Tuning a nanobody against a GIY-YIG domain

A single leucine, lying on a strand of the target, is met by all three CDR loops of the nanobody studied here. The target is a GIY-YIG domain-containing protein from Bacillota. All structures and binding outcomes below are computer predictions, not measurements.

Target sequence: MATKAYMYVLSCADGSLYTGYTTDLDKRIKTHNSGKGAKYTRARLPVTLLYYEEFPDKAAAMSAESRFKRRKRQQKLDYISRQDPKKSSS

Starting nanobody: EVQLVESGGGLVQTGGSLRLSCTASGSISRLLGMGWYRQVPGTQYELVAGILRNGYTYYEDSVKGRFTISRDNAKNTLYLQMNSLKPEDTGMYYCAGIEKGTARRSWGQGTQVTVSS

This is the structural model for those sequences.
């Protein structure tokens, strides 16, 4: 059985973006903000969740994470800005 | 640039409640997300709670179950309802928003919350 997983994007204190994957968003954000996450985010606390996508399993989330990491900063921002317009019919 | 103005801080006894408000100068639809942070001067900012555009909320462990973040898009206002306050909750509380396009964090000037024993 596959466990649902998430690709997620954090905004760090210095304005940089961090991309990861997890099976538990709340737990992972807490881990980052407690200083027990990645070295990158530990140096740039506090971090804030900006975006996430749900996937049917870890492999799909890891693939999405890898593809997203390769985008340039502005491409990342453009992508996540389109995902939840307030008055969208979606 | 979005400007943020906090209000609702004050002095309250342990066990009391406060509701913080944060009004944005422009439409909050221009933000990827918003949140509340707190700080004792001379220390690092601590995330208290955040909310995404789709309504997903997340909280620091020490406030979970006691604090509730919400927003009213029509009023361009973010709220933090703080219940069961403890002296450890004392600090300067800041509203922050993450702007689309740049992902820069815009900060308010803060509102003081003081919880007495």
């Amino acid at each position: 059985m596959a466990t649902k997983a998430y690709m997620y994007v954090l905004s760090c204190a210095d304005g940089s973006l961090y991309t990861g994957y997890t099976t538990d968003l709340d737990k992972r954000i807490k881990t980052h903000n407690s200083g027990k996450g990645a070295k990158y985010t530990r140096a740039r606390l506090p971090v804030t969740l900006l975006y996430y996508e749900e996937f049917p399993d870890k492999a799909a989330a890891m693939s999405a994470e890898s593809r997203f990491k390769r985008r340039k900063r502005q491409q990342k921002l453009d992508y996540i800005s389109r995902q939840d317009p307030k008055k969208s019919s979606s | 640039e979005v400007q943020l103005v906090e209000s609702g801080g004050g002095l309250v006894q342990t066990g009391g409640s406060l509701r913080l408000s944060c009004t944005a100068s422009g439409s909050i639809s221009r933000l990827l997300g918003m949140g509340w942070y707190r700080q004792v001067p001379g220390t690092q900012y601590e995330l208290v709670a955040g909310i995404l555009r789709n309504g997903y909320t997340y909280y620091e462990d020490s406030v979970k179950g006691r604090f509730t973040i919400s927003r009213d898009n029509a009023k361009n206002t973010l709220y933090l309802q703080m219940n069961s306050l403890k002296p450890e909750d004392t600090g300067m509380y800041y509203c922050a928003g993450i702007e689309k396009g740049t992902a820069r964090r815009s900060w308010g000037q803060g509102t003081q919350v003081t919880v007495s024993s």

Residues are numbered sequentially along each chain, not by an antibody scheme. The leucine is target Leu50, contacted by binder Leu32, Leu52 and Ile98. CDR2 also covers target Leu49 and Tyr52, while CDR3 reaches the helix bearing target Arg73, Gln74 and Leu77. Every edit is in the binder, and each mutant is compared with the parent sequence, the best design up to that point.

The interface after G33S is predicted to be more stable. The CDR1 glycine has no steady contact, whereas serine hydrogen-bonds to the backbone of target Leu49 and rests against Leu50. A small hydroxyl side chain seems well suited to reach the strand without crowding it. The edit joins the parent sequence.

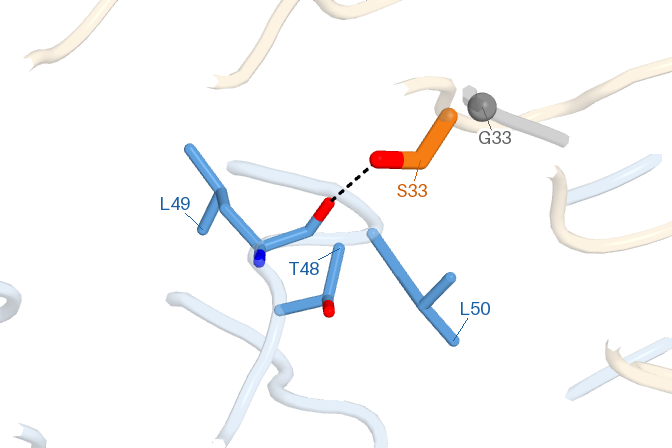
G33S near target Thr48, Leu49 and Leu50, with the old side chain gray, the new one orange and target residues blue. Throughout, dashed lines are the polar contacts of just the one model drawn; only those that persist from model to model count as bonds in the text.

The next mutant carries R105I, and predicted binding is impaired. In CDR3, arginine hydrogen-bonds to the backbone of target Ser11. Isoleucine, shorter and nonpolar, cannot do so and finds no lasting partner. A new contact between binder Ile98 and target Thr48 apparently does not compensate, and arginine stays.

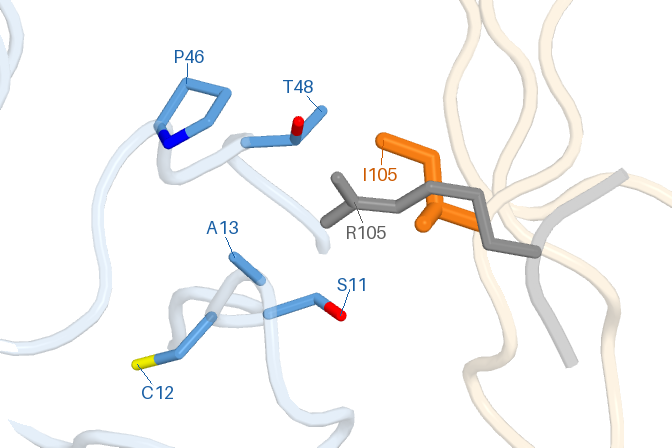
R105I near target Ser11, Cys12 and Thr48.

R105N likely disfavors complex formation in the model. Asparagine can donate hydrogen bonds, but here it only grazes target Thr48. Although the backbone of binder Ala103 picks up a bond to target Ser11, the mutant is dropped. Polarity alone appears insufficient at this position.

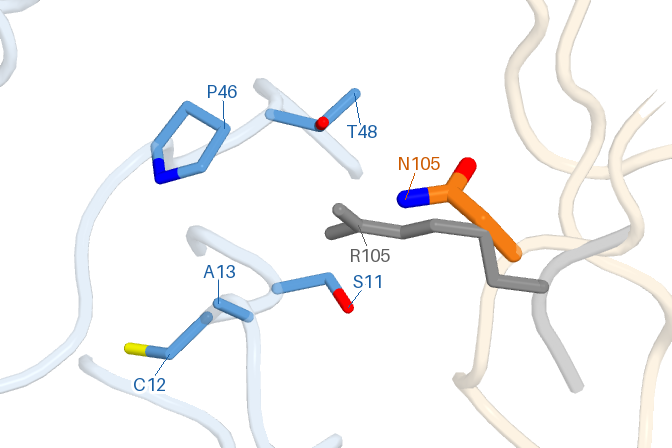
R105N near target Ser11, Cys12 and Thr48.

L52P+G101S greatly weakens predicted binding and is discarded. In CDR2, proline keeps the leucine's contacts with target Leu49 and Leu50 but misses Tyr52, and binder Asn54 loses its hydrogen bond to that tyrosine. In CDR3, serine gives up the glycine's backbone bonds to target Gln74 and Ser81. Either edit could be responsible.

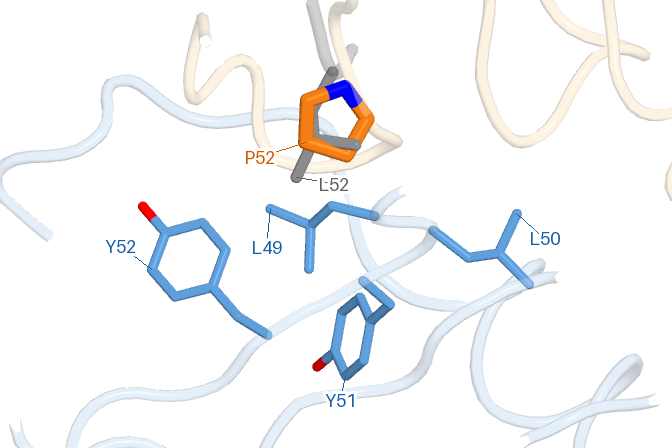
L52P beside target Leu49, Leu50 and Tyr52.

N54I+R105I is expected to leave the nanobody a far weaker binder, and is also set aside. In CDR2, isoleucine trades the asparagine's hydrogen bond to target Tyr52 for nonpolar contact with Tyr51 and Tyr52. Position 105 again loses its bond to target Ser11. The decline exceeds that of R105I alone, suggesting that N54I adds a cost.

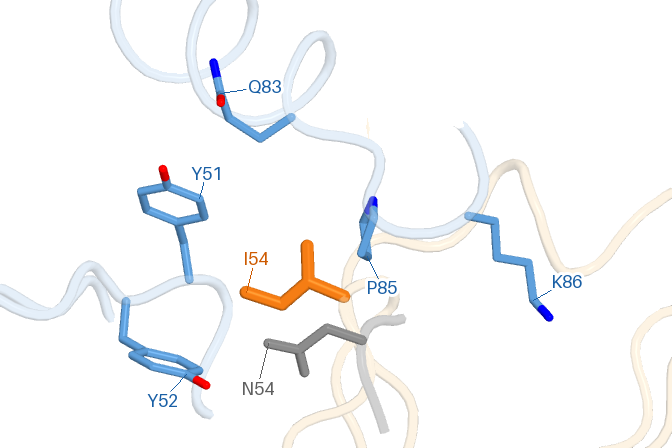
N54I beside target Tyr51, Tyr52 and Pro85.

After Y59H, the modelled interface is about as stable as before. This CDR2 tyrosine only brushes target Asp26 and Lys30, and histidine only brushes Asp26. Such a peripheral side chain probably contributes little, and the parent sequence is unchanged.

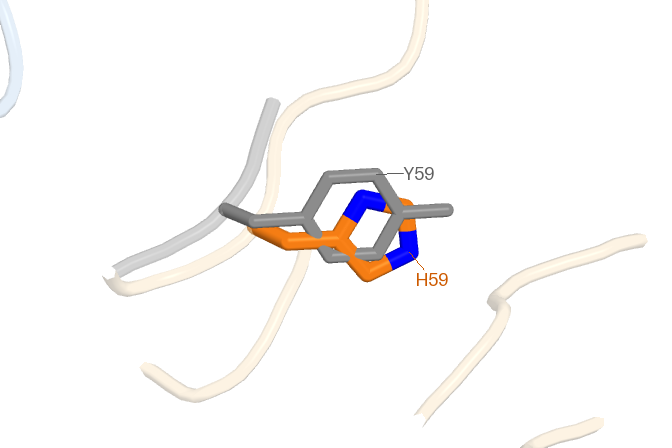
Y59H, with no target residue close enough to be drawn.

With L52F, what follows is a severe impairment of predicted binding. Leucine fits against target Leu49, Leu50 and Tyr52, but the phenylalanine mutant yields no reliable bound arrangement, so its contacts cannot be interpreted. The ring may be too bulky for this closely fitted spot. Leucine is retained.

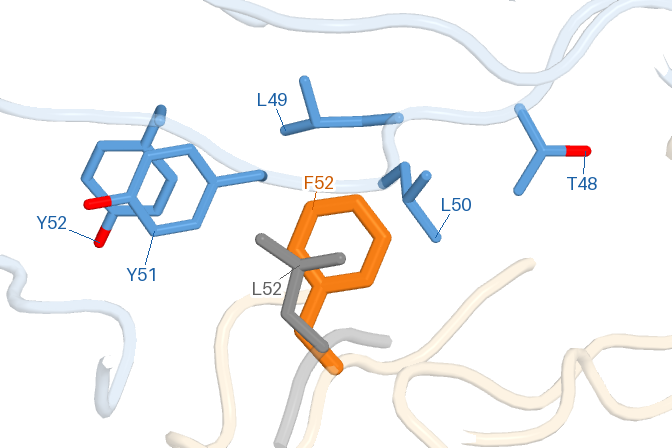
L52F beside target Leu49, Leu50 and Tyr52.

N54L is predicted to disfavor complex formation and is not kept. Leucine lies against target Tyr51, Gln83 and Pro85 but cannot reproduce the hydrogen bond to Tyr52. As with isoleucine, added hydrophobic contact seems a poor exchange for that bond.

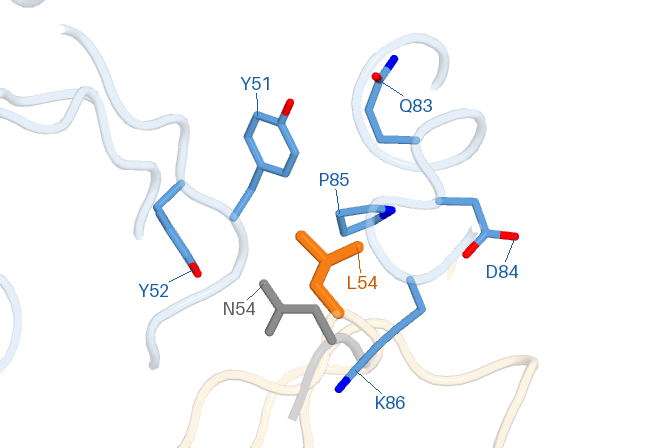
N54L beside target Tyr51, Tyr52, Gln83 and Pro85.

Y58F improves predicted binding and enters the parent sequence. The CDR2 ring still rests on target Ile29 and Leu49, although the hydrogen bond to the Leu49 backbone is gone. Elsewhere, binder Leu47 meets target Thr48, binder Tyr37 loses its bond to that threonine, and binder Arg53 forms a salt bridge with target Asp84. A hydroxyl must shed water to enter an interface, and this one may not repay the cost.

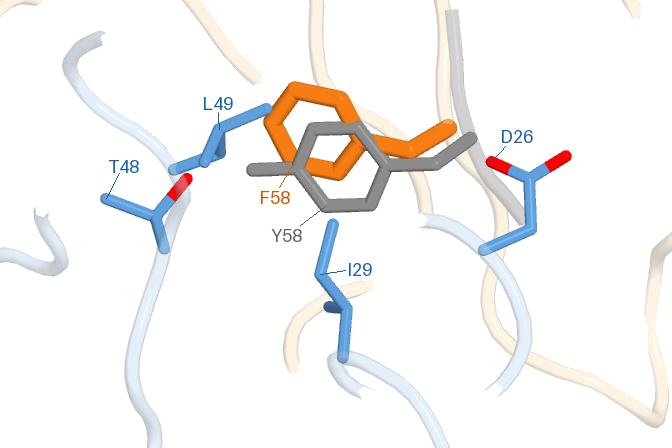
Y58F beside target Ile29, Thr48 and Leu49.

R105H leaves the nanobody a weaker binder by prediction. In the current parent sequence, arginine hydrogen-bonds to target Ser11 and the backbone of Cys12. Histidine makes the same bonds, so the contacts do not explain the decline. Arginine's positive charge may matter, and it stays.

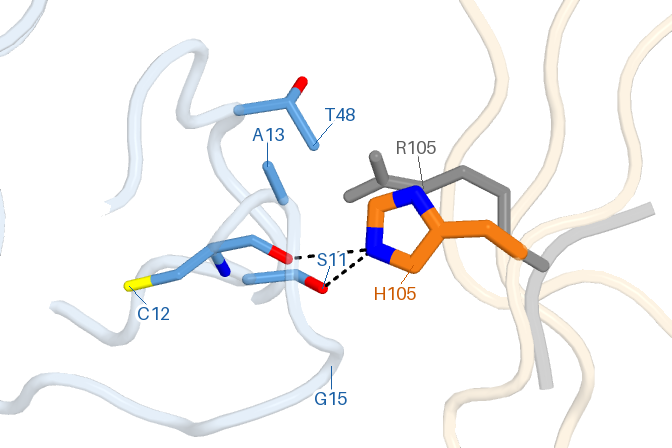
R105H near target Ser11, Cys12 and Ala13.

The computed interface after R105D is less stable. Aspartate loses the bonds to target Ser11 and Cys12 and holds no steady contact. A short carboxylate is a poor substitute for a long hydrogen-bond donor, and the edit is rejected.

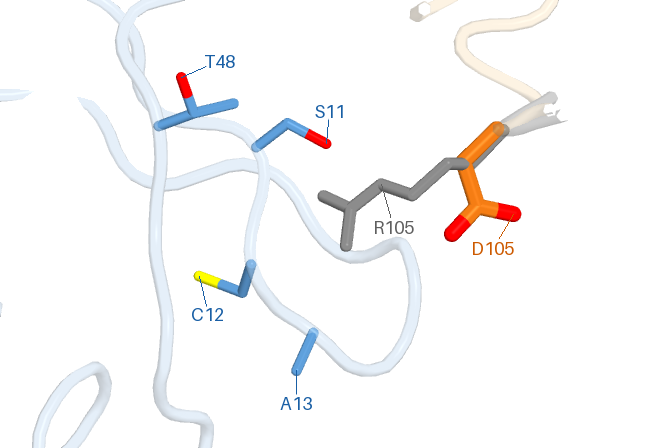
R105D near target Ser11, Cys12 and Thr48.

The binder is next changed by R105E, and predicted binding suffers. Glutamate reaches farther than aspartate but only skims target Ser11 and Cys12, while binder Arg53 loses its salt bridge to target Asp84. Extra length does not appear to rescue an acidic residue, so arginine remains.

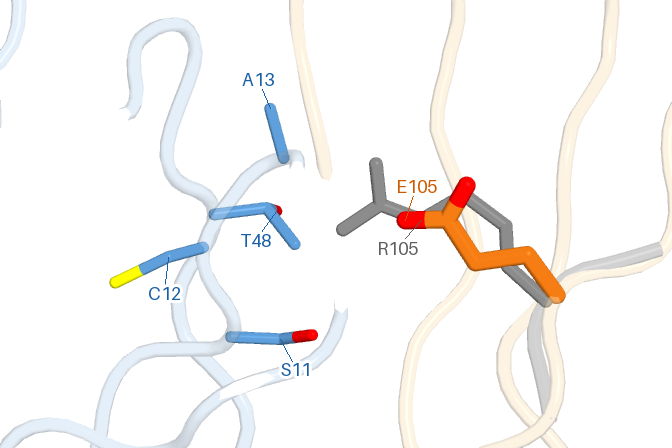
R105E near target Ser11, Cys12 and Thr48.

R53Y+F58Y likely disfavors the modelled complex and is not adopted. The CDR2 arginine bonds to the backbone of target Ile80, Ser81 and Gln83 and pairs with Asp84; its tyrosine replacement merely approaches Pro85 and Lys86. At position 58, the hydrogen bond to target Leu49 returns. Losing the arginine's network looks costly, but F58Y undoes an earlier gain, so R53Y cannot be judged alone.

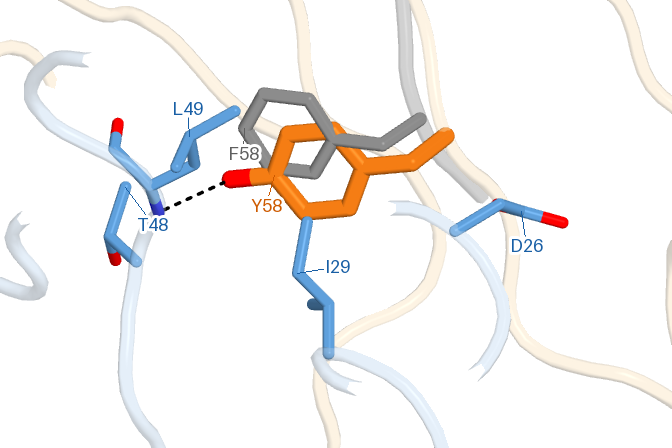
F58Y beside target Ile29, Thr48 and Leu49.

N54D sharply weakens predicted binding. Asparagine hydrogen-bonds to target Tyr52 and the backbone of Pro85. With aspartate the binder shifts its pose, and the new side chain forms a salt bridge with target Lys30 instead. Though similar in size, aspartate lacks the amide donor, which may help hold the original arrangement. Asparagine stays.

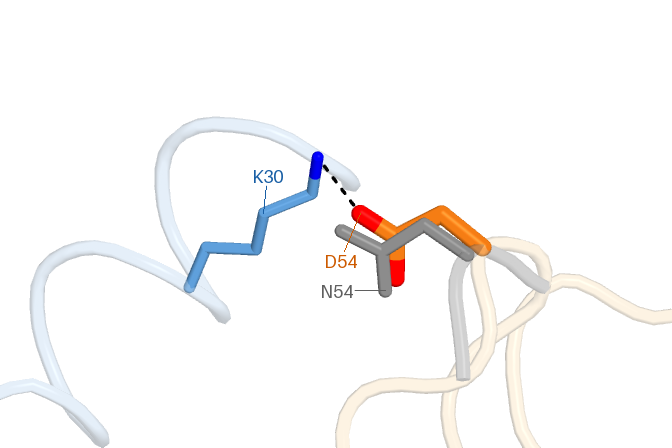
N54D and target Lys30, with the old binder laid onto the new pose.

K100P makes the nanobody a stronger binder in the prediction and is carried forward. The CDR3 lysine leans on target Ser81, which proline scarcely reaches. Binder Arg53 also exchanges its salt bridge to target Asp84 for contact with Pro85. These contacts do not account for the gain; proline may stiffen the loop in a useful shape.

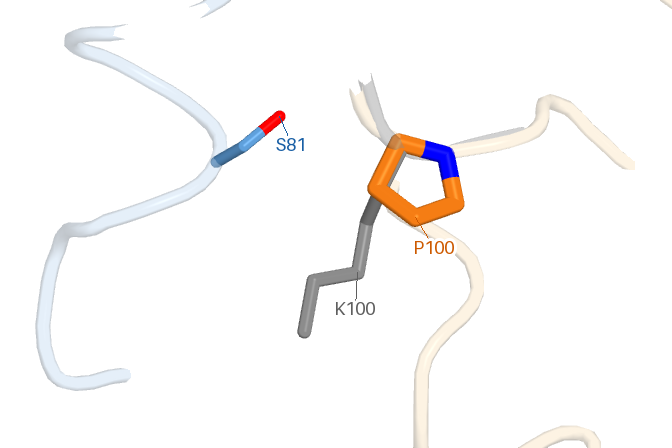
K100P near target Ser81.

The interface after Y59W is computed to be about as stable as before. Tryptophan, like tyrosine, makes only glancing contact with target Lys30, and the loss of the salt bridge from binder Lys64 to target Asp26 brings no evident penalty. Tyrosine is kept.

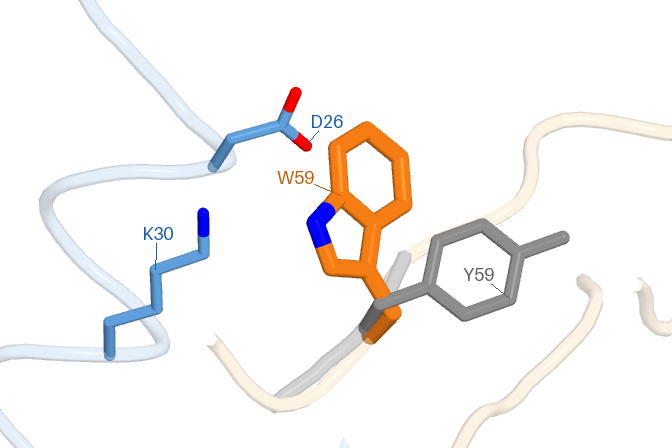
Y59W near target Asp26 and Lys30.

I98T+G101R alters two CDR3 positions, and predicted binding is enhanced. Threonine, branched like isoleucine, preserves contact with target Leu50. Arginine gives up the glycine's backbone bonds to target Gln74 and Ser81 and only brushes Gln74 and Leu77. Binder Arg105 gains a bond to the backbone of target Pro46 while losing one to Ser11. The contacts offer no clear explanation, and neither edit can be credited separately. Both join the parent sequence.

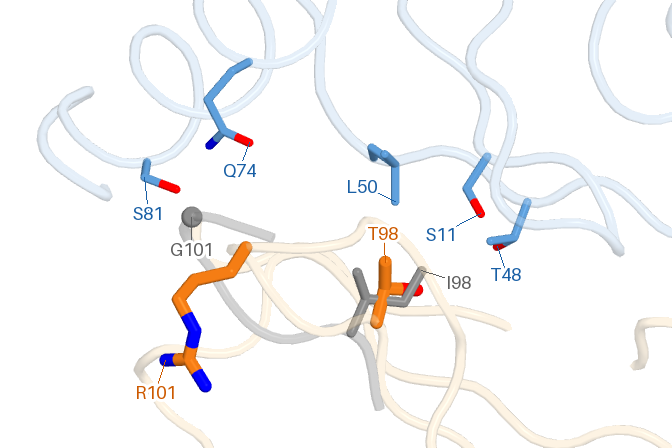
I98T+G101R near target Thr48, Leu50, Gln74 and Ser81.

R101K has essentially no effect on predicted binding. Lysine sits as loosely by target Gln74 and Leu77 as arginine does, suggesting that the guanidinium group has no specific role here. The parent sequence keeps arginine.

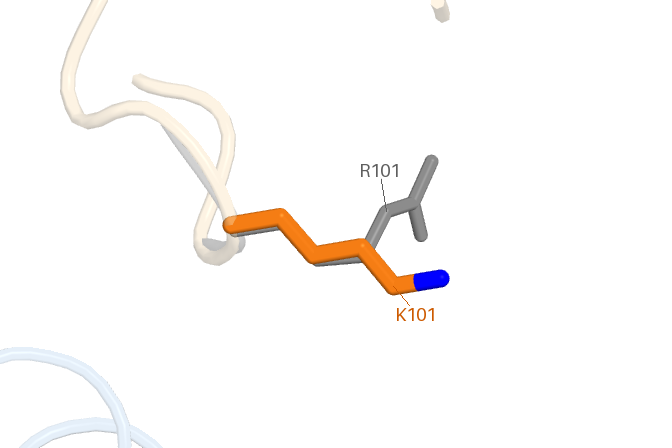
R101K, with no target residue close enough to be drawn.

The best design overall is G33S+Y58F+I98T+K100P+G101R. It is predicted to bind far better than the starting nanobody, and its interface is modelled with confidence.

Final nanobody: EVQLVESGGGLVQTGGSLRLSCTASGSISRLLSMGWYRQVPGTQYELVAGILRNGYTFYEDSVKGRFTISRDNAKNTLYLQMNSLKPEDTGMYYCAGTEPRTARRSWGQGTQVTVSS

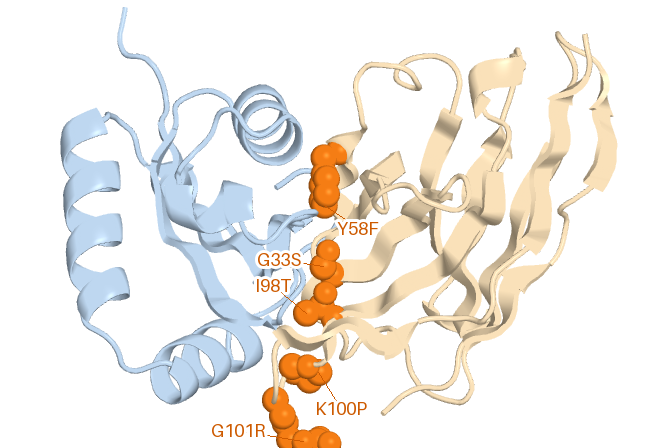
The final complex, with the target pale blue, the binder pale orange and side chains that differ from the start as orange spheres.

For this target, the predictions favor a close, largely hydrophobic fit over Leu49, Leu50, Tyr52 and Ile29. On the binder, that means leucine at 52 and phenylalanine rather than tyrosine at 58, supported by the unvaried Leu32 and Tyr56. A small serine at 33 adds a hydrogen bond to the target strand.

Around this core, the predictions favor particular polar side chains: asparagine at binder position 54 for target Tyr52, and arginine at 105 for the backbone near target Ser11 and Cys12. Binder Arg53, which bonds to the backbone of target Ser81, also seems worth keeping, on weaker evidence. In CDR3, proline is favored at 100, as is threonine at 98 together with a basic residue at 101, while position 59 tolerates different aromatic rings. The changes to avoid are a bulky ring at 52, hydrophobic or acidic residues at 54, and shorter, neutral or acidic replacements for Arg105.